Interviewer: The target is the bacterial phosphocarrier protein HPr: MRCVDLRIVNKLGLHARASSKFIQVARQFRCNIEIGVRDGELVDAKGILNLLTLAAGKGTVLTLRVNGEDEEDALEALKSIIADRFGEAE

The starting minibinder is: DKKEEEEEEDDDDDDDIKRLIKILEKVMEEIGDDDDDIPPEFKREMKEEIERIMRQYKKQREEKEE

Structure prediction before any mutation:
């Protein structure tokens, strides 16, 4: 099991498009993936509504928890798309 | 002045559902735009989730209007 804090860096944060890209990546992995605002409750990160309701903006720190056989691959993939601003120019 | 943090976790469901509805309305606008790259399967999933929440909201509103 891995648990890390990641910062949202894209200008628009976890809006519909960014959330869908997160989910597309997260669902490629079989491990359990949970996400939440730091100090908040963790929710299933493969659920689109859960991500949208986080309403995480730029600069928000999210806790990401992964647990399963492919947890390391999932963690690296999710870290990468966040660092890449979900493919957004800003 | 951090009562807003406490109120988010309080039993004030009406404010939470109103916030959720606004988020969902924005999502409906975004997925209606041809200019996004959201796969149709996710758009369908988003619509299904929104419809479910809107049904829950209508149920709560009917109970409070009595």
């Amino acid at each position: 099991m891995r648990c890390v804090d990641l910062r949202i860096v894209n200008k628009l944060g976890l809006h519909a498009r960014a959330s869908s890209k997160f989910i597309q990546v997260a669902r490629q992995f079989r491990c359990n993936i949970e996400i939440g605002v730091r100090d908040g409750e963790l929710v299933d990160a493969k659920g689109i509504l859960n991500l949208l309701t986080l309403a995480a903006g730029k600069g928000t720190v999210l806790t990401l928890r992964v647990n399963g056989e492919d947890e390391e691959d999932a963690l690296e993939a999710l870290k990468s798309i966040i660092a890449d601003r979900f493919g957004e120019a800003e | 002045d951090k009562k807003e943090e406490e109120e988010e976790e309080d039993d004030d469901d009406d404010d939470d559902i109103k916030r959720l509805i606004k988020i969902l309305e924005k999502v409906m606008e975004e997925i209606g735009d041809d200019d996004d790259d959201i796969p149709p399967e996710f758009k369908r999933e988003m619509k299904e989730e929104i419809e479910r929440i809107m049904r829950q909201y209508k149920k709560q509103r009917e109970e409070k209007e009595e």

Designer: Every structure and binding effect we discuss is a computational prediction, not a measurement.

Interviewer: What does Ile38→Leu/Phe42→Leu/Glu45→Gln do to the binder?

Designer: Predicted binding is weaker, with no reliable pose. In the starting design, loop residue Ile38 rests on target Ala16 and Arg17. In helix 2, Phe42 covers target Ile23 and Gln24, and Glu45 forms a salt bridge with target Arg27. Neutral glutamine cannot keep that charge pairing, though any of the three mutations could be responsible.

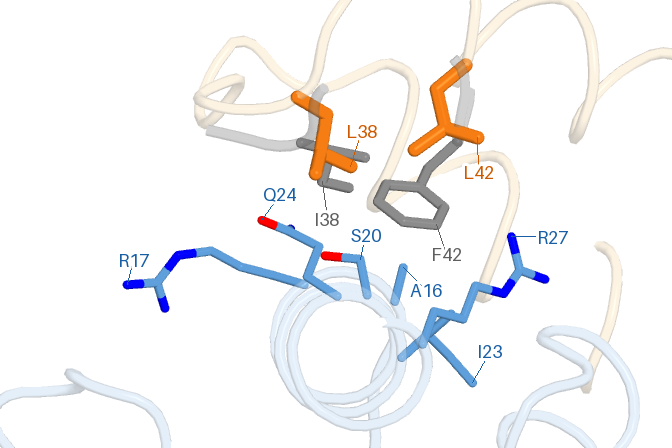
Ile38→Leu/Phe42→Leu overlaid on the earlier pose near target Ala16, Arg17, Ile23 and Gln24, with old side chains gray, new ones orange and target residues blue. Each close-up shows one of several predicted models, with close polar atoms joined by dashes; only those that persist from model to model count as bonds in the text.

Interviewer: And Met46→His, in helix 2?

Designer: It underperforms in silico. Methionine lies against target Ile48, while the histidine variant cannot be placed confidently. A rigid, polar ring may fit these surroundings less well than a flexible, nonpolar chain.

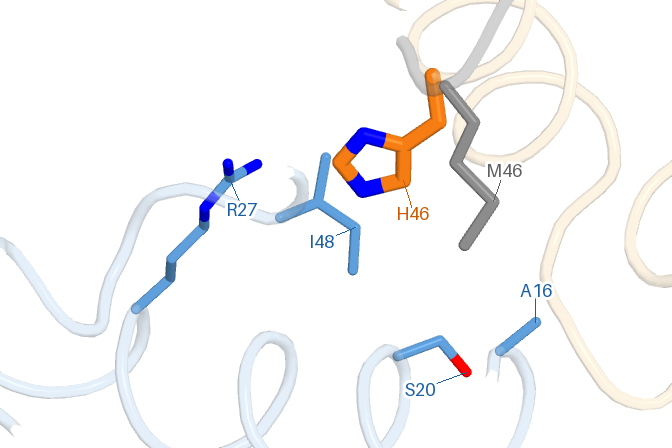
Met46→His overlaid on the earlier pose near target Ser20 and Ile48.

Interviewer: How about Val27→Ile/Asp37→Met/Glu45→Asn?

Designer: A predicted loss, with uncertain docking. The mutations enlarge a helix 1 side chain touching target Leu52 and remove the acids that pair with target Arg17, Lys21 and Arg27. Crowding or lost charge could explain it.

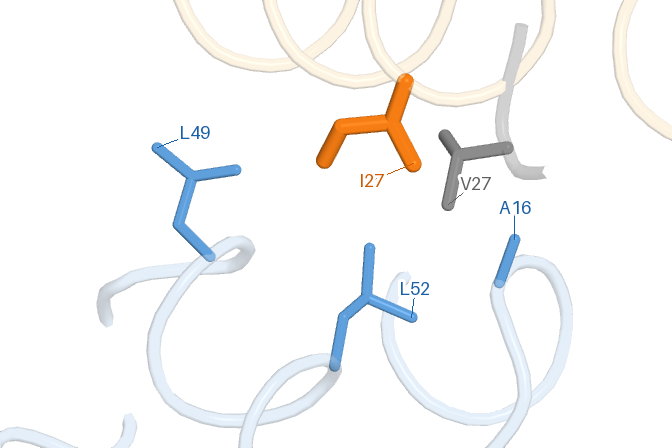
Val27→Ile near target Ala16, Leu49 and Leu52.

Interviewer: What happens with Phe42→Tyr/Met46→Ile?

Designer: Predicted binding is about the same, so the baseline stays. Tyr42 keeps target Gln24 but loses Ile23, while Ile46 holds target Ile48 and adds Leu52. Those changes may offset each other.

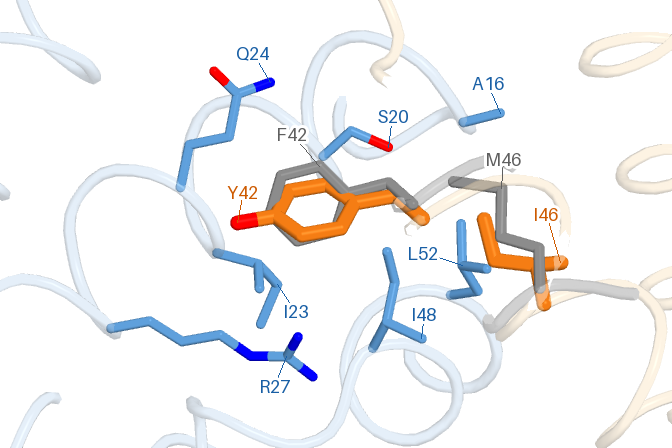
Phe42→Tyr/Met46→Ile near target Ile23, Gln24, Ile48 and Leu52.

Interviewer: And Leu24→Phe/Glu30→Met/Arg52→Leu?

Designer: The modelled interaction gets weaker, and no dependable pose emerges. The binder's Leu24 and Arg52 only graze target Leu49, but Glu30 hydrogen-bonds to the backbone of target Ala16. Methionine is a poor substitute for that, which is one possible cause.

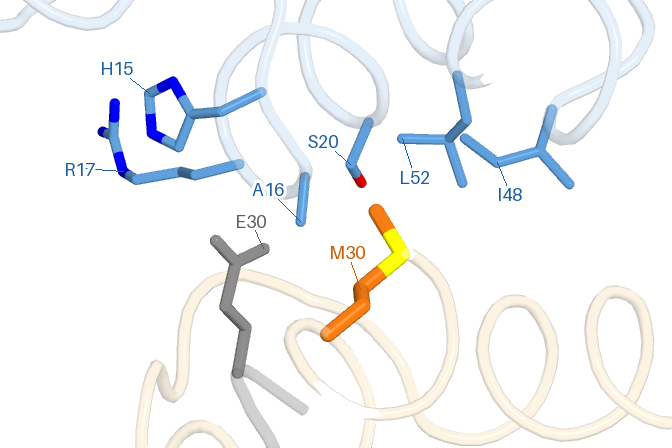
Glu30→Met near target His15, Ala16 and Arg17.

Interviewer: What about Val27→Ala?

Designer: It outperforms in silico and becomes the baseline. Alanine still touches target Leu52. Binder Ile31 now reaches target Ala16, Met46 reaches target Ile23, and Glu49 pairs with target Arg27. Binder Leu20 and Ile38 lose their packing on target Thr53 and Ala16, respectively. The smaller side chain may let the helices settle more comfortably.

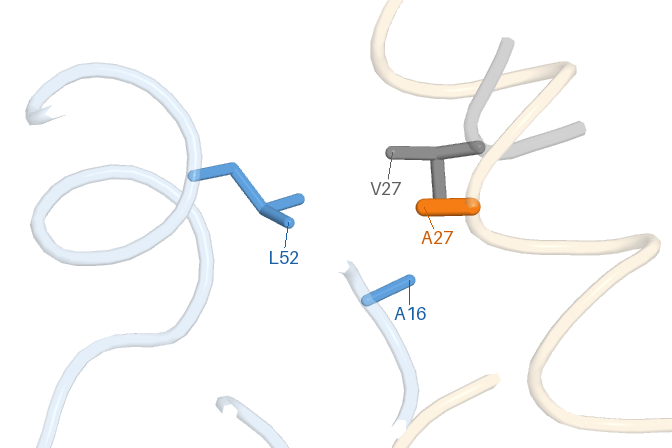
Val27→Ala near target Ala16 and Leu52.

Interviewer: From there, Asp35→Ser/Ile38→Val/Ile53→Arg?

Designer: Predicted binding is weaker. In the loop, Ser35 brushes target Arg17 and Val38 settles on target Ser20. In helix 2, Arg53 only skims target Leu49, where isoleucine sat firmly. Despite gains elsewhere, binder Met46 loses target Ile23, and Glu49 loses target Arg27 and Ile48, so looser helix 2 packing may be the cost.

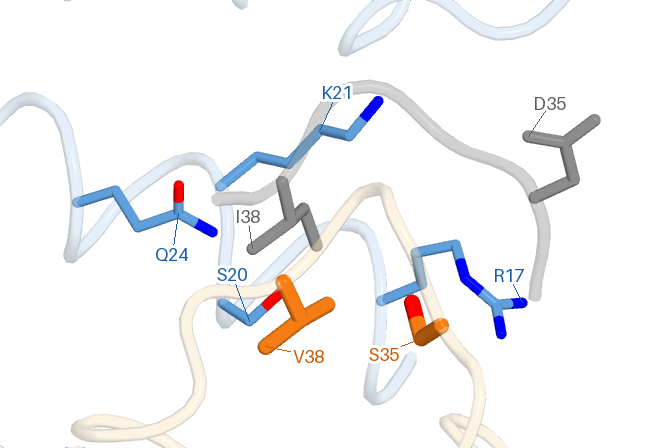
Ile38→Val/Asp35→Ser near target Arg17, Ser20 and Lys21.

Interviewer: How does Leu24→Ile/Ile38→Thr/Glu45→Met fare?

Designer: It underperforms in silico, without a trustworthy pose. The mutations reshape a contact with target Leu49, make a lightly touching loop residue more polar, and remove Glu45's bridge to target Arg27. Every variant replacing Glu45 has shown a predicted loss, though always with other mutations present.

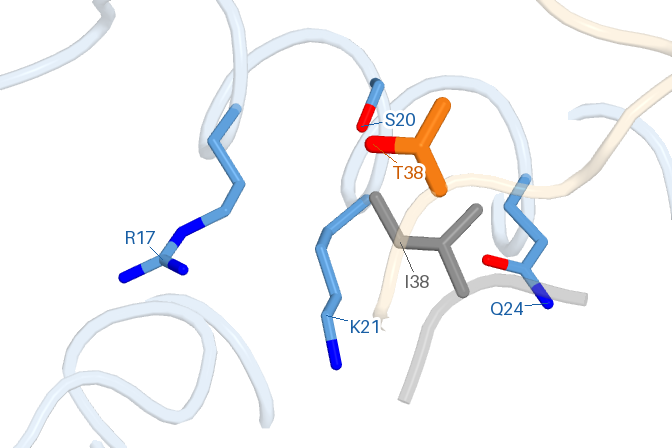
Ile38→Thr near target Arg17, Ser20, Lys21 and Gln24.

Interviewer: And Met46→His on this baseline?

Designer: Again a predicted loss. Methionine now spans target Ile23 and Ile48, and histidine leaves the docking unresolved. Ala27 evidently isn't enough to accommodate the ring.

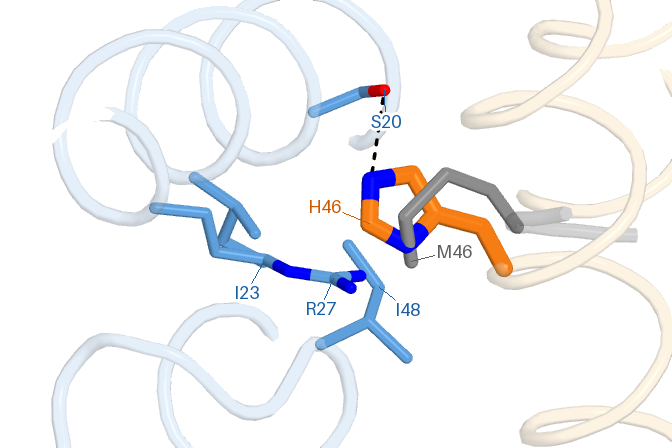
Met46→His near target Ser20, Ile23 and Ile48.

Interviewer: What comes of Leu20→Glu/Glu30→Trp/Ile50→Glu?

Designer: Predicted binding is far weaker, with no convincing pose. Binder Leu20 lies near target Leu49 and Thr53, and Ile50 touches target Ile48, so acids there would face a largely nonpolar patch. Bulky tryptophan also replaces the carboxylate bonded to the backbone of target Ala16. Each could contribute.

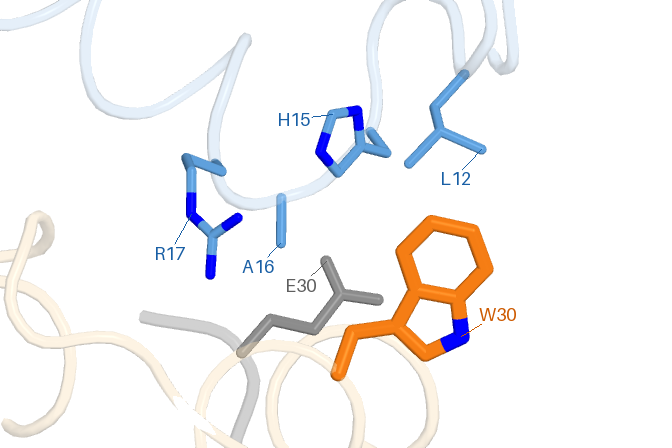
Glu30→Trp near target Leu12, His15, Ala16 and Arg17.

Interviewer: And Asp14→Ile/Met46→His?

Designer: The modelled interaction gets weaker, its geometry uncertain. Asp14, in helix 1, has no lasting target contact, and replacing it doesn't make up for exchanging the methionine against target Ile23 and Ile48.

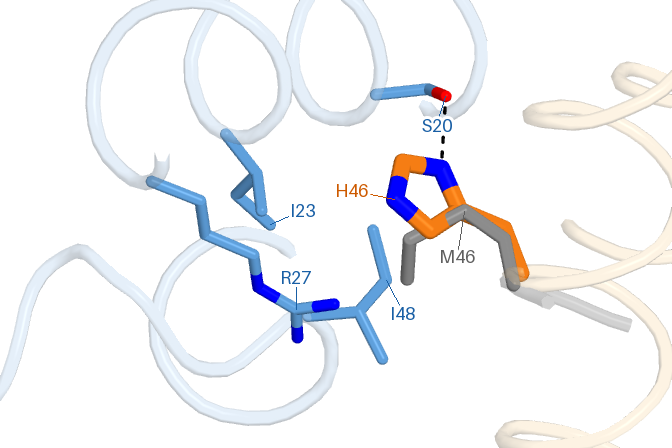
Met46→His near target Ile23, Arg27 and Ile48.

Interviewer: What about Ile31→Leu/Glu65→Gln?

Designer: A predicted gain, and both mutations carry forward. Leucine in helix 1 rests on target Ala16 just as isoleucine does, and position 65 makes no lasting target contact either way. The contacts don't explain the result. Leucine generally suits helices better, but its effect isn't isolated.

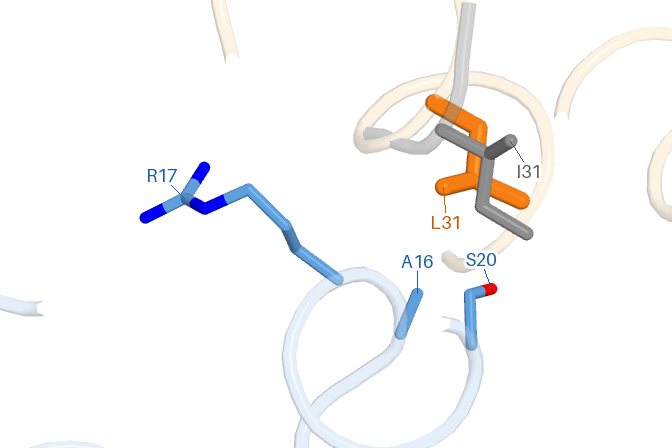
Ile31→Leu near target Ala16, Arg17 and Ser20.

Interviewer: Then Glu49→Ile?

Designer: Predicted binding is weaker. The glutamate pairs with target Arg27 and lies against Ile48, whereas isoleucine hardly reaches either. Binder Glu30 and Phe42 gain contacts, but Met46 loses target Ile23. In this setting, the salt bridge seems to go without an adequate replacement.

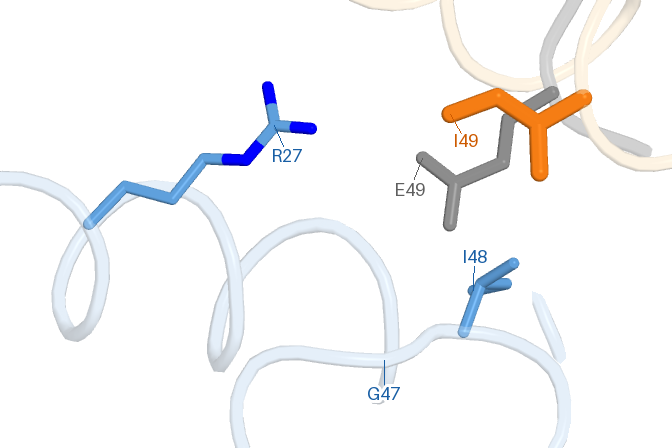
Glu49→Ile near target Arg27, Gly47 and Ile48.

Interviewer: And Leu24→Phe alone?

Designer: A large predicted loss. Leucine sits against target Leu49, and with phenylalanine no clear pose is found. The ring suits a nonpolar partner chemically, so it may simply lack room in this design.

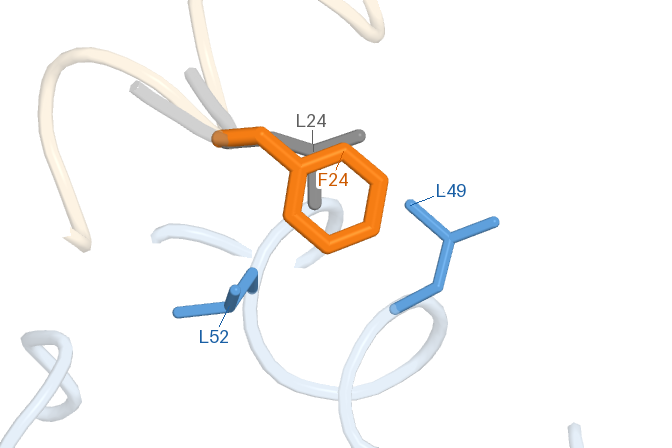
Leu24→Phe near target Leu49 and Leu52.

Interviewer: What does Phe42→Leu/Glu49→Ile/Ile53→Arg do?

Designer: The modelled interaction gets stronger, making this the baseline. Leu42 keeps target Ser20 and Gln24 but releases Ile23. Binder Ile49 gives up the salt bridge and now meets target Leu49, as does Arg53, presumably through its nonpolar stem. Binder Leu20, Glu30 and Asp37 gain contacts, while Asp36, Ile38 and Met46 shed some. Each mutation has appeared in a predicted loss, so together they may seat helix 2 differently.

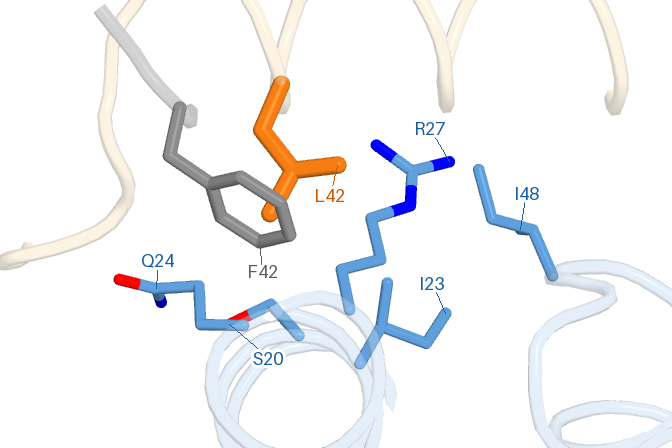
Phe42→Leu near target Ser20, Ile23 and Gln24.

Interviewer: And Leu24→Phe/Met46→His/Met54→Val?

Designer: It outperforms in silico, and all three are kept. Phe24 presses on target Leu49 and Leu52, which leucine only brushes in the preceding baseline. His46 hydrogen-bonds to target Ser20, something methionine does not do, and fits against target Ile23 and Ile48. Position 54 stays out of steady contact. Binder Ile49 gains target Ile48, though Asp37 loses its bridge to target Arg17. The previous round may have made room for the rings, or these mutations may depend on one another.

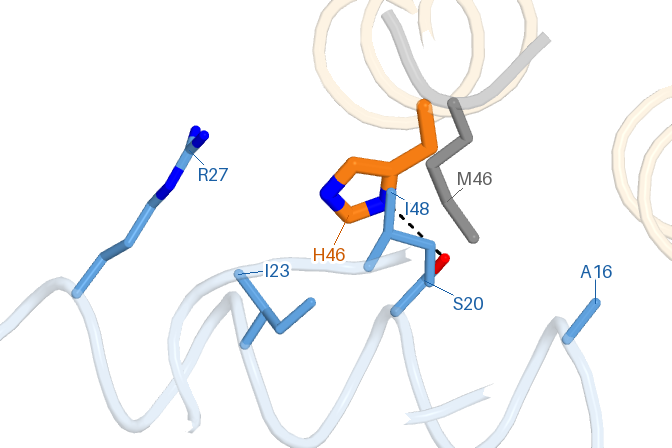
Met46→His near target Ser20, Ile23 and Ile48.

Interviewer: What about Glu66→Ala?

Designer: Predicted binding is essentially unchanged, and the baseline stands. Neither side chain at the binder's C-terminus makes a lasting target contact.

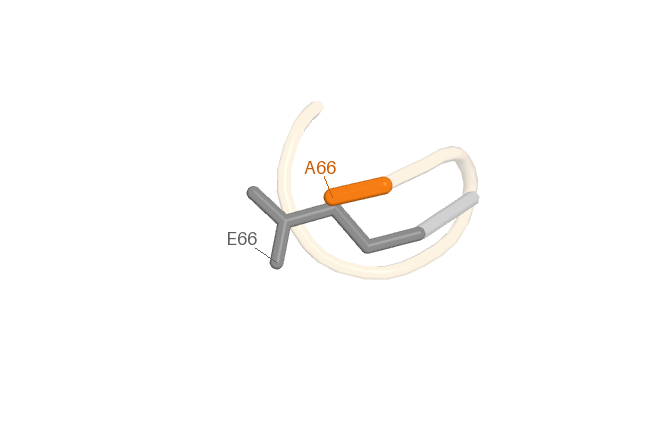
Glu66→Ala, with no target residue close enough to draw.

Interviewer: And Phe24→Glu/His46→Leu?

Designer: The modelled interaction gets far weaker, and the pose is no longer reliable. Glutamate would put a charge against target Leu49 and Leu52, and leucine cannot hydrogen-bond to target Ser20. Either could be responsible.

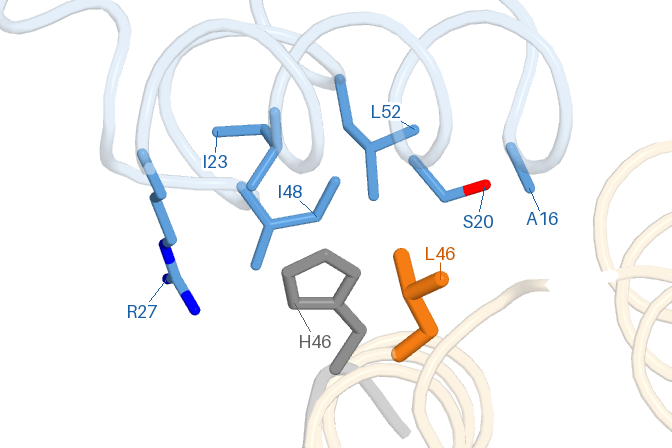
His46→Leu near target Ser20, Ile23 and Ile48.

Interviewer: Which design comes out best overall?

Designer: The one completed by Leu24→Phe/Met46→His/Met54→Val, which also carries Val27→Ala/Ile31→Leu/Phe42→Leu/Glu49→Ile/Ile53→Arg/Glu65→Gln. Its interface is confidently modelled, and predicted binding is far stronger than at the start.

Its sequence is: DKKEEEEEEDDDDDDDIKRLIKIFEKAMEELGDDDDDIPPELKREHKEIIERRVRQYKKQREEKQE

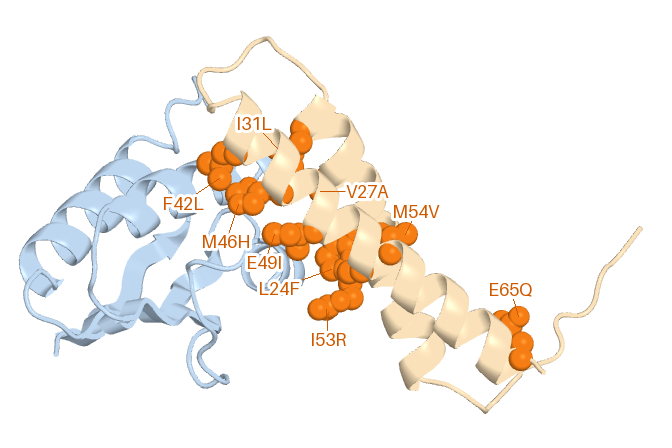
The whole final complex, with the target pale blue, the binder pale orange and side chains that differ from the start as orange spheres.

Interviewer: So what does HPr want from a binder?

Designer: The predictions favor nonpolar cover for target Ile48, Leu49 and Leu52, supplied by binder Phe24, Ala27, Ile49, Ile50 and probably the stem of Arg53. Position 27 does best small. Binder Leu31 covers target Ala16, while Ile38, Pro39 and Leu42 line the target helix from Arg17 to Gln24.

They also favor well-placed polar partners: binder His46 for target Ser20, Glu30 for target His15 and the Ala16 backbone, Asp37 for target Lys21, and Glu45 for target Arg27.

They argue against acids facing the nonpolar patch and against replacing Glu30 or Glu45, although that evidence comes from combined mutations. Avoid treating binder Phe24, His46 or Ile49 as independent improvements: each gives a predicted loss alone on an earlier baseline, and appears in a predicted gain only alongside other changes.